Designing an antibody against the pyocin activator protein PrtN

A methionine sits in a loop of the pyocin activator protein PrtN, just past a helix bearing aromatic and aliphatic side chains and just before a short strand. An antibody Fv binder is modelled against this site. Every structure and effect on binding here is a computed estimate, not a measurement.

Target sequence: MAKFAPTMNTYQMLFIRYMSPVISLETVVKDYLVHMSIEHAKRLGSRQELPFPVARLGEKGKASWVVNLSDLAVYIDKQTAIAQQDHKAMHNN

Starting binder: VH: QVQLQQSAAELARPGASVKMSCKASGYTSTFYLMHWIKQRPGQGLEWIGYIIPSNGYTEYNQKFRDKTTLTADKSSSTAYMQLSSLTSEDSAVYYCARFDMDDAGFAYWGQGTLVTVSA VL: QAVVTQESALTTSPGETVTLTCRSSTGAVALGNSANWVQEKPDHLFTGLIGGASIRNPGVPARFSGSLIGDKAALTITGAQTEDEAIYFCALKYNGRYVFGGGTKLTVL

In silico complex, binder last:
Amino acid sequence: MAKFAPTMNTYQMLFIRYMSPVISLETVVKDYLVHMSIEHAKRLGSRQELPFPVARLGEKGKASWVVNLSDLAVYIDKQTAIAQQDHKAMHNN
Amino acid sequence: QVQLQQSAAELARPGASVKMSCKASGYTSTFYLMHWIKQRPGQGLEWIGYIIPSNGYTEYNQKFRDKTTLTADKSSSTAYMQLSSLTSEDSAVYYCARFDMDDAGFAYWGQGTLVTVSA
Amino acid sequence: QAVVTQESALTTSPGETVTLTCRSSTGAVALGNSANWVQEKPDHLFTGLIGGASIRNPGVPARFSGSLIGDKAALTITGAQTEDEAIYFCALKYNGRYVFGGGTKLTVL
């Protein structure tokens, strides 16, 4: 089982989890922005101040904020790359 | 253009097993989900499960977990479904359907494999 | 076990707008249910129309659109054509697993 982990990139792993090209901002907050309320996230999203783009999807009066999985994957990869760089700096002194 | 070619119809006796195939072609991504769907005559569709051919991961409808085994041969781009301990309830047309990241759904379907179980 | 419910049959005319619905026994249909719409034409010809509730697959005519309306997933055909006469299935995802509805037979007269 462990030998399959390196065979998928972040987007593929997210796709298996969600099986959609988009997911709701509520889901993104619950799963990846655990320190933020959904109300705060929606305010930031409406001003495009989140670390990834958000869009409105749905009919007038029922539209939801959504995040493209590819954009979420980029965000996760950026956070991982920053942490890896910090880890290297701590151990290459 | 993705094409899904399924194996020929099967005639089997109760208690036997059958194994059918679904070969993908069309020069698309090697990462995708191959779903399997059952359609009994005059009935709707019943989702069986999927396999990810690139790594062998599977998910099953609980109803079919003891009935079905999904496998794949990555080198031949072929997915397989085996049905065991056949009964008349297994007489149906079985479809493979490809689910990939570019389409976000069950975009491409095979032509179906008819399984007939008769005493 | 979730049950996915669709109208059994609908009739429309060429040029009319028709909406097919897809209801979940577990509550309101949401984006997390990753609704799919599939068309079955005669001789078991299946084509996927919509994924992720609203994303049209390549080659699907623009008259087909998917949405969430009220508590349901919906497939809308704007300006129905005679060739749209078919059976339409929806599928909803629950915990990584799909359940199909019973299908809607659309007649175009």
């Amino acid at each position: 089982m462990a030998k399959f982990a390196p065979t998928m990139n972040t987007y593929q792993m997210l796709f298996i989890r969600y099986m959609s090209p988009v997911i709701s901002l509520e889901t993104v907050v619950k799963d990846y922005l655990v320190h933020m309320s959904i109300e705060h996230a929606k305010r930031l999203g409406s001003r495009q101040e989140l670390p990834f783009p958000v869009a409105r999807l749905g009919e007038k009066g029922k539209a939801s904020w959504v995040v493209n999985l590819s954009d979420l994957a980029v965000y996760i990869d950026k956070q991982t790359a920053i942490a890896q760089q910090d880890h290297k700096a701590m151990h290459n002194n | 253009q993705v094409q899904l070619q399924q194996s020929a119809a099967e005639l089997a006796r109760p208690g036997a097993s059958v194994k059918m195939s679904c070969k993908a072609s069309g020069y698309t991504s090697t990462f995708y989900l191959m779903h399997w769907i059952k359609q009994r005559p005059g009935q709707g569709l019943e989702w069986i499960g999927y396999i990810i051919p690139s790594n062998g991961y599977t998910e099953y409808n609980q109803k079919f977990r003891d009935k079905t085994t999904l496998t794949a041969d990555k080198s031949s781009s072929t997915a397989y479904m085996q049905l065991s301990s056949l009964t008349s309830e297994d007489s149906a047309v079985y479809y493979c359907a490809r689910f990939d990241m570019d389409d976000a759904g069950f975009a491409y379907w095979g032509q179906g494999t008819l399984v007939t179980v008769s005493a | 076990q979730a049950v996915v419910t669709q109208e059994s049959a609908l009739t429309t005319s060429p040029g009319e707008t028709v909406t097919l619905t897809c209801r979940s026994s577990t509550g309101a249909v949401a984006l997390g249910n990753s609704a799919n719409w599939v068309q079955e034409k005669p001789d078991h010809l299946f084509t996927g129309l919509i994924g992720g509730a609203s994303i049209r697959n390549p080659g699907v005519p623009a008259r087909f659109s998917g949405s969430l309306i009220g508590d349901k997933a919906a497939l809308t055909i704007t300006g129905a054509q005679t060739e749209d006469e078919a059976i339409y299935f929806c599928a909803l995802k629950y915990n990584g697993r799909y359940v199909f509805g019973g299908g809607t037979k659309l007649t175009v007269l």

Numbering runs sequentially along each chain. H: and L: mark the binder's heavy and light chains, and residues without a prefix are the target's. At the start, H:L33, H:Y50 and L:K93 surround the loop methionine, M19, while H:F31, H:I52, H:F99 and H:M101 cover the helix carrying Y11, Q12, F15 and I16. Each mutant is built from and compared with the incumbent, the best design so far.

Is predicted binding worse or better with L:S34->F? This CDR-L1 serine hydrogen-bonds to the backbone of M19.

Result: Far worse, and the change is dropped. No reliable binding pose emerges. Phenylalanine cannot make that hydrogen bond, and its ring probably crowds the target loop.

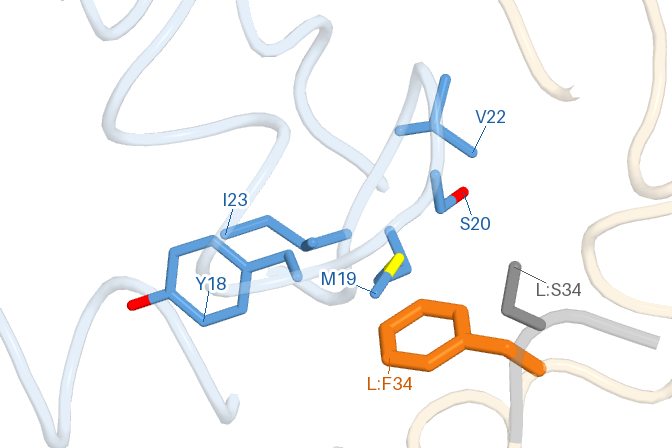
L:S34->F beside Y18, M19 and S20, with the old side chain gray, the new one orange and target residues blue. In every panel, a dashed line is a polar contact in that particular model; the description keeps to bonds found in a majority of the models.

Does L:G32->E favour or disfavour modelled binding? This CDR-L1 glycine has no lasting contact with the target.

Result: It favours binding, and the mutant becomes the incumbent. The glutamate only grazes T27, a plausible polar partner for its carboxylate. H:F99 gains contact with M19 and L:K93 with Y18, while L:L31 stops packing against L57 and V66, so a shift in seating may contribute.

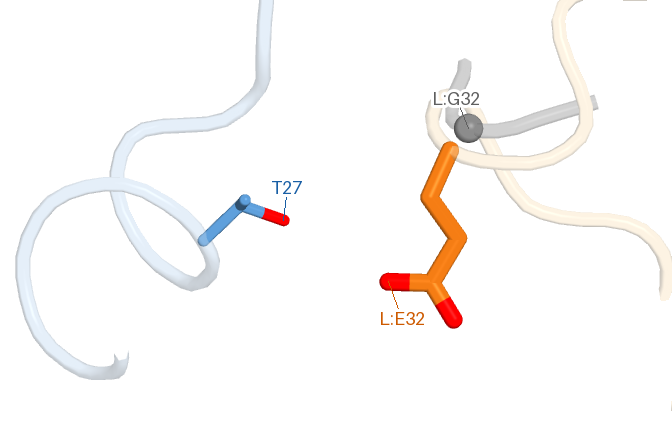
L:G32->E with target T27.

Will L:Y98->F let the binder engage the target more strongly in the model? This CDR-L3 tyrosine rests against M19.

Result: No, about as strongly, so tyrosine stays. Phenylalanine also rests on M19, suggesting that the ring matters more than the hydroxyl. Nearby, L:L31 gains I23 and H:L33 loses F15.

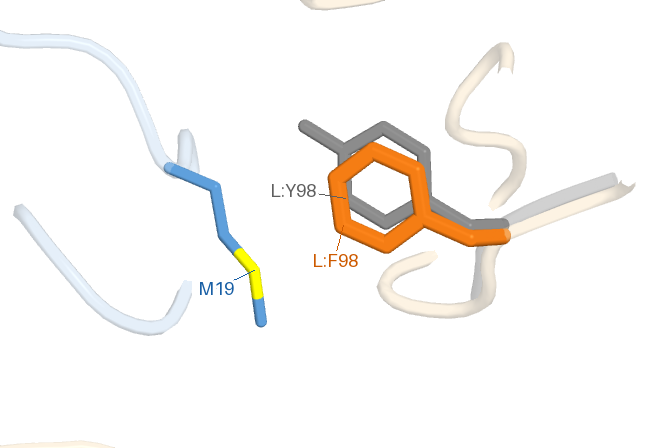
L:Y98->F with target M19.

Does H:L33->Y/L:L31->G/L:G96->V improve predicted binding? H:L33 in CDR-H1 lies against F15 and M19, L:L31 in CDR-L1 brushes S24 and V66, and L:G96 in CDR-L3 brushes M19.

Result: No, it binds far worse, and all three are discarded. The model finds no convincing placement. Added bulk near M19 or the lost leucine side chain at L:31 could be responsible, but the effects cannot be separated.

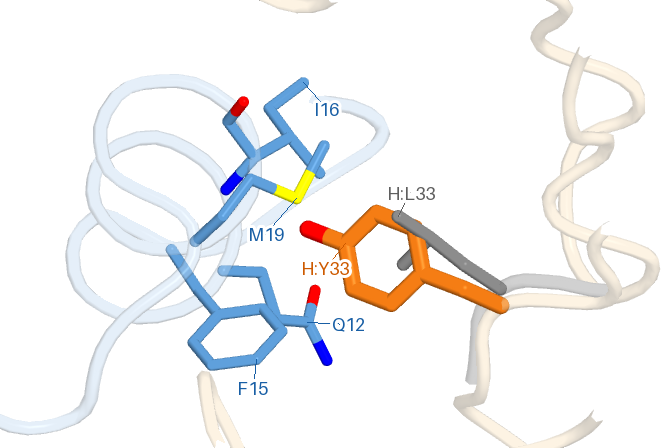
H:L33->Y overlaid on the earlier design's pose, with Q12, F15, I16 and M19.

Is computed binding worse or better with H:F31->N? This CDR-H1 ring covers M8 and Q12.

Result: Neither; it is essentially unchanged, and phenylalanine stays. Asparagine just reaches Q12, but H:Y57 now meets M8 and the backbone of H:M101 hydrogen-bonds to Y11. These gains may offset the missing ring.

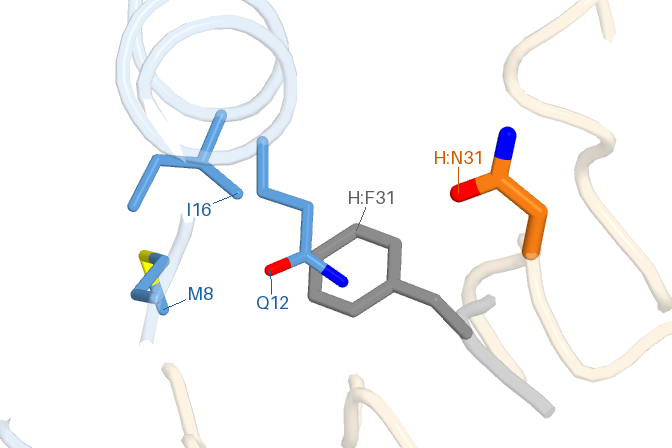
H:F31->N with M8, Q12 and I16.

Does the model expect L:S54->G to favour or disfavour binding? This CDR-L2 serine lightly touches L57.

Result: It favours binding, giving a new incumbent. Glycine makes no regular contact itself, but H:A104 settles against F15, and L:L31 against V22 and I23. Removing the side chain may let neighbouring loops fit the target more closely.

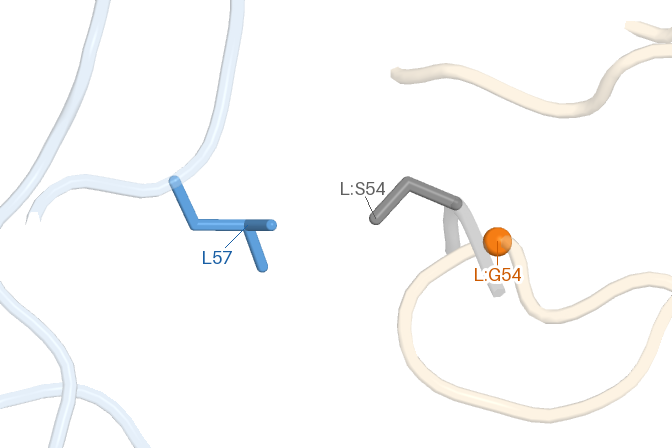
L:S54->G with target L57.

Is H:S54->Q/L:L31->I/L:G96->R predicted to make the binder engage more strongly? H:S54 in CDR-H2 has no consistent partner, L:L31 lies along V22, I23 and S24, and L:G96 skims M19.

Result: No, much less strongly, and the incumbent stands. Glutamine grazes T7 and Q12, isoleucine meets I23 and V66, and arginine grazes I16 and R17. H:F31 gains I16, but H:A104 leaves F15 and L:S34 stops packing on M19. Placing a positive charge near R17 may hurt, though no single change can be blamed.

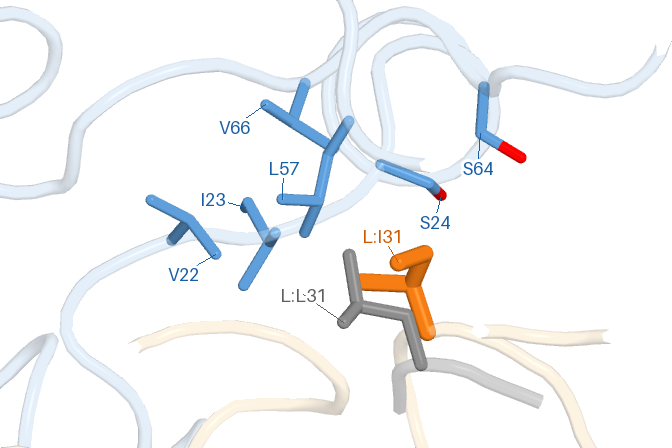
L:L31->I with V22, I23, S24 and V66.

Does H:D102->Y make the binder bind better in the prediction? This CDR-H3 aspartate has no stable contact with the target.

Result: No, it binds far worse, so aspartate stays. Tyrosine makes only a glancing contact with P21, which does not explain so large a drop.

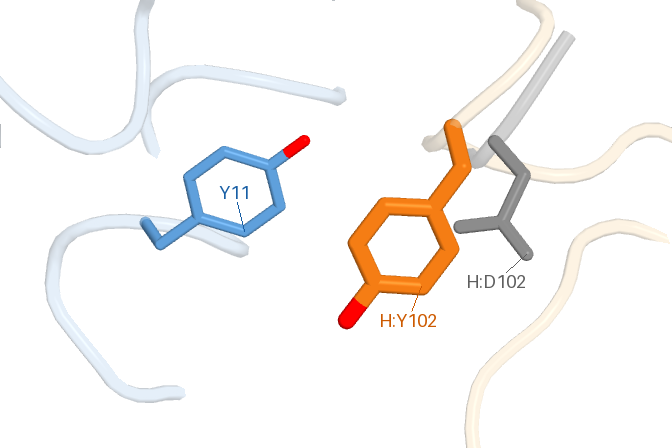
H:D102->Y with target Y11.

Is modelled binding worse or better with H:Y50->P? This CDR-H2 tyrosine presses against M19.

Result: Far worse, and the change is rejected. Proline loses that contact and L:S34 stops packing on M19, although L:K93 gains a hydrogen bond to the Y18 backbone. The likely cost is a missing wall around the methionine, and proline may also distort the binder's backbone.

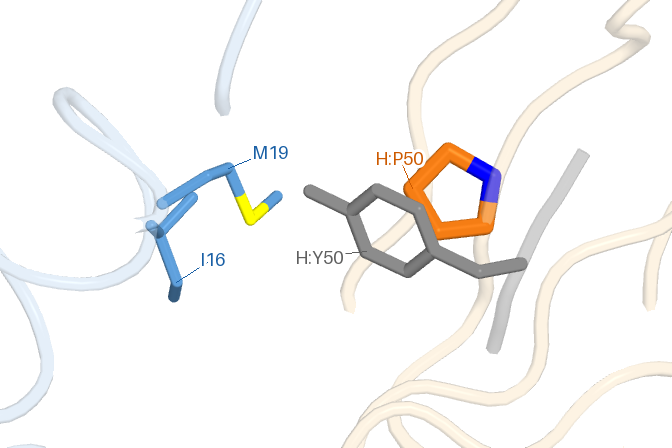
H:Y50->P with I16 and M19.

Does L:E32->S favour or disfavour predicted binding? In the incumbent, this glutamate hydrogen-bonds to the backbone of S24 and the side chains of S24 and T27.

Result: It strongly disfavours binding, and glutamate stays. Serine holds no contact, L:L31 leaves V22 and I23, and H:A104 leaves F15. Serine is probably too short to reach the polar groups that anchor this loop.

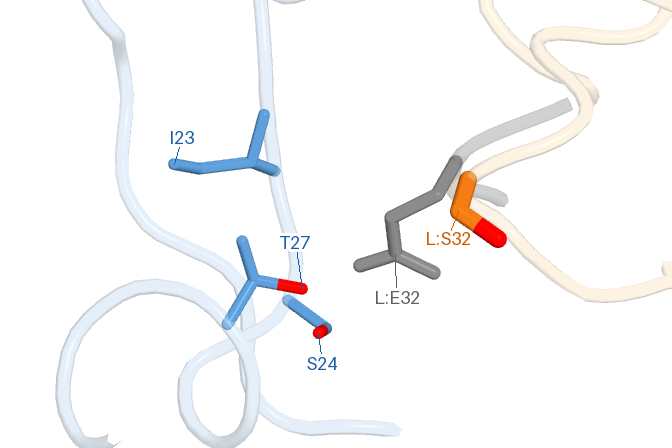
L:E32->S with I23, S24 and T27.

Will H:M101->F give stronger engagement in the model? This CDR-H3 methionine nestles against Y11, Q12 and F15.

Result: No, it is far weaker, and methionine stays. The ring keeps Y11 and F15 but trades Q12 for P21. H:F31 moves from M8 to F15, H:A104 loses F15, and L:L31 loses V22. A flexible side chain seems to follow this helix surface better than a rigid ring.

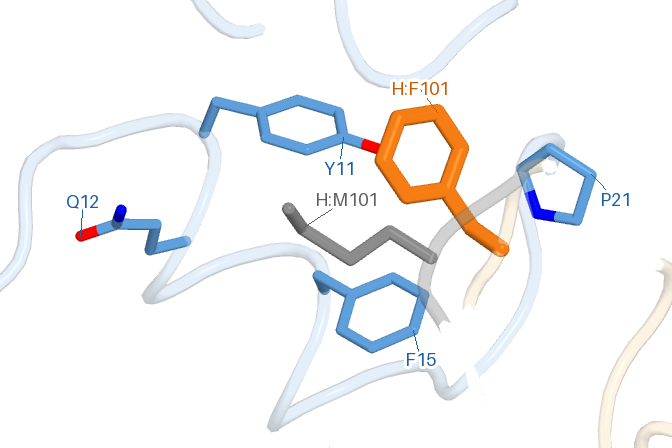
H:M101->F with Y11, Q12, F15 and P21.

Does H:S54->Q/H:M101->F/L:L31->I raise computed binding? H:S54 has no regular partner, H:M101 contacts Y11, Q12 and F15, and L:L31 contacts V22, I23 and S24.

Result: No, it binds far worse, and none is kept. No dependable pose is found. H:M101->F is damaging alone and is the likeliest cause, but the other changes may contribute.

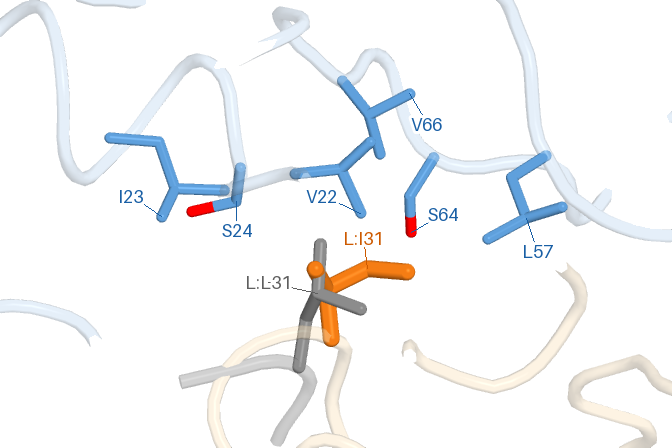
L:L31->I with V22, I23, S24 and V66.

Is predicted binding worse or better with H:D102->Y/L:L31->I/L:K93->N? H:D102 holds no contact, L:L31 lines the V22 to S24 strand, and L:K93 in CDR-L3 leans on Y18 and M19.

Result: Better, and all three enter the incumbent. Tyrosine has no lasting partner, isoleucine keeps V22 and I23, and asparagine touches M19 while hydrogen-bonding to the backbones of R17 and Y18. L:G96 gains a backbone-to-backbone hydrogen bond with R17, H:L33 gains I16, and L:E32 gains Y18. A short neutral amide plausibly suits the backbone at the helix end, but no mutant isolates it. Since H:D102->Y does badly alone, its effect appears to depend on context.

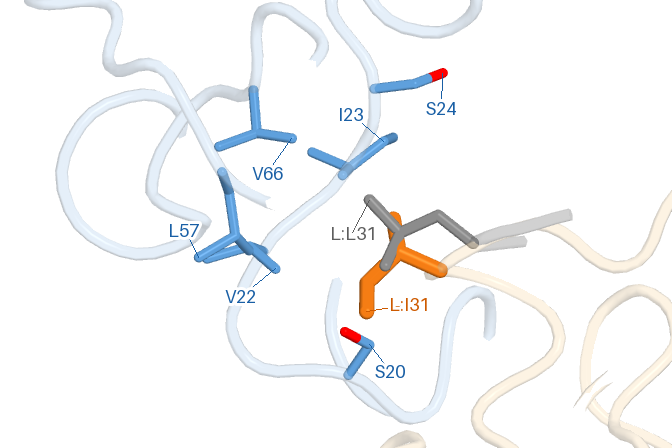
L:L31->I with S20, V22, I23 and S24.

Does L:G96->R favour or disfavour modelled binding? This glycine's backbone now hydrogen-bonds to that of R17.

Result: It disfavours binding, so glycine stays. Arginine lies against R17 and M19, but the backbone bond disappears. H:F31, H:L33 and H:I52 gain helix contacts, while H:Y57 loses M8 and I16 and L:E32 loses Y18. Glycine probably permits a close approach that larger residues obstruct, consistent with both earlier mutants altered here.

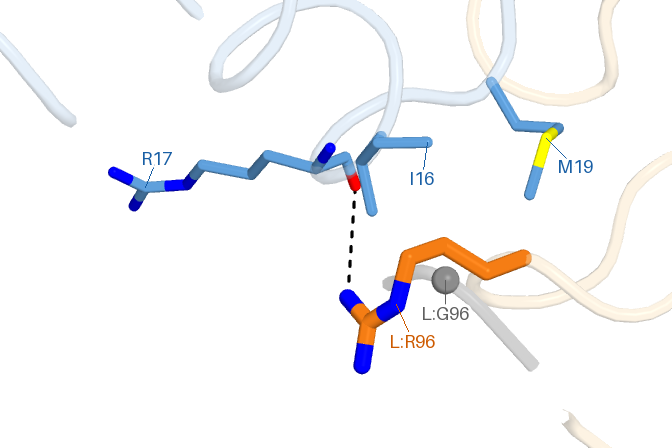
L:G96->R with I16, R17 and M19.

Is L:E32->G expected to let the binder engage more strongly? The glutamate rests against Y18 and T27 and hydrogen-bonds to S24 and T27.

Result: No, less strongly, and glutamate is retained. Glycine only skims Y18, and H:M101 loses Q12. As with serine, the missing hydrogen bonds are the likely cost.

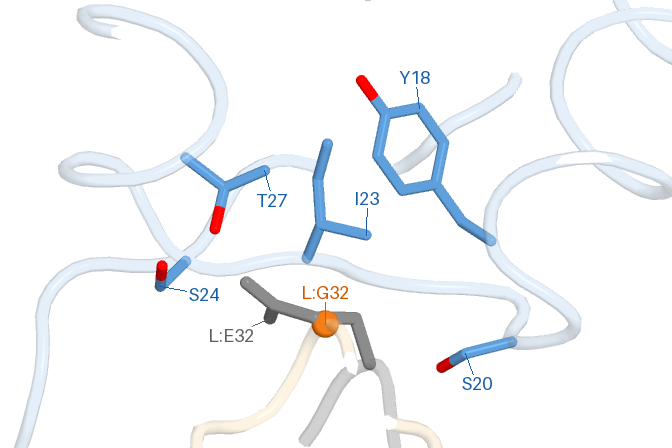
L:E32->G with Y18, S24 and T27.

The overall best design carries H:D102->Y/L:L31->I/L:G32->E/L:S54->G/L:K93->N. It is predicted to bind far better than the start, with moderate confidence in the modelled interface.

Final binder: VH: QVQLQQSAAELARPGASVKMSCKASGYTSTFYLMHWIKQRPGQGLEWIGYIIPSNGYTEYNQKFRDKTTLTADKSSSTAYMQLSSLTSEDSAVYYCARFDMYDAGFAYWGQGTLVTVSA VL: QAVVTQESALTTSPGETVTLTCRSSTGAVAIENSANWVQEKPDHLFTGLIGGAGIRNPGVPARFSGSLIGDKAALTITGAQTEDEAIYFCALNYNGRYVFGGGTKLTVL

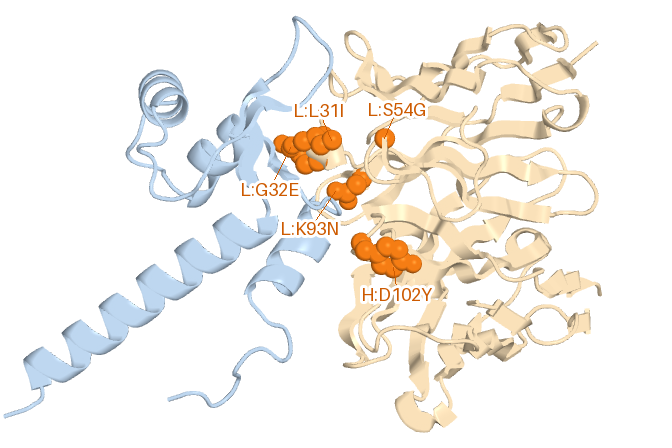
The whole final complex, with the target pale blue, the binder pale orange and side chains that differ from the start as orange spheres.

What does this target want from a binder? The predictions favour enclosing M19 with hydrophobic side chains: leucine at H:33 and rings at H:50, H:99 and L:98, the last either tyrosine or phenylalanine. They favour flexible methionine at H:101 against Y11, Q12 and F15, and an aliphatic residue at L:31 along V22 and I23. The ring at H:31 appears replaceable.

Around that core, they favour glutamate at L:32 for S24 and T27, serine at L:34 for the M19 backbone, and glycine at L:54 and L:96. Asparagine at L:93 suits the R17 and Y18 backbones, though it is tested only in combination. They disfavour phenylalanine at L:34 or H:101, proline at H:50, arginine at L:96, shortening L:E32, and introducing tyrosine at H:102 on its own.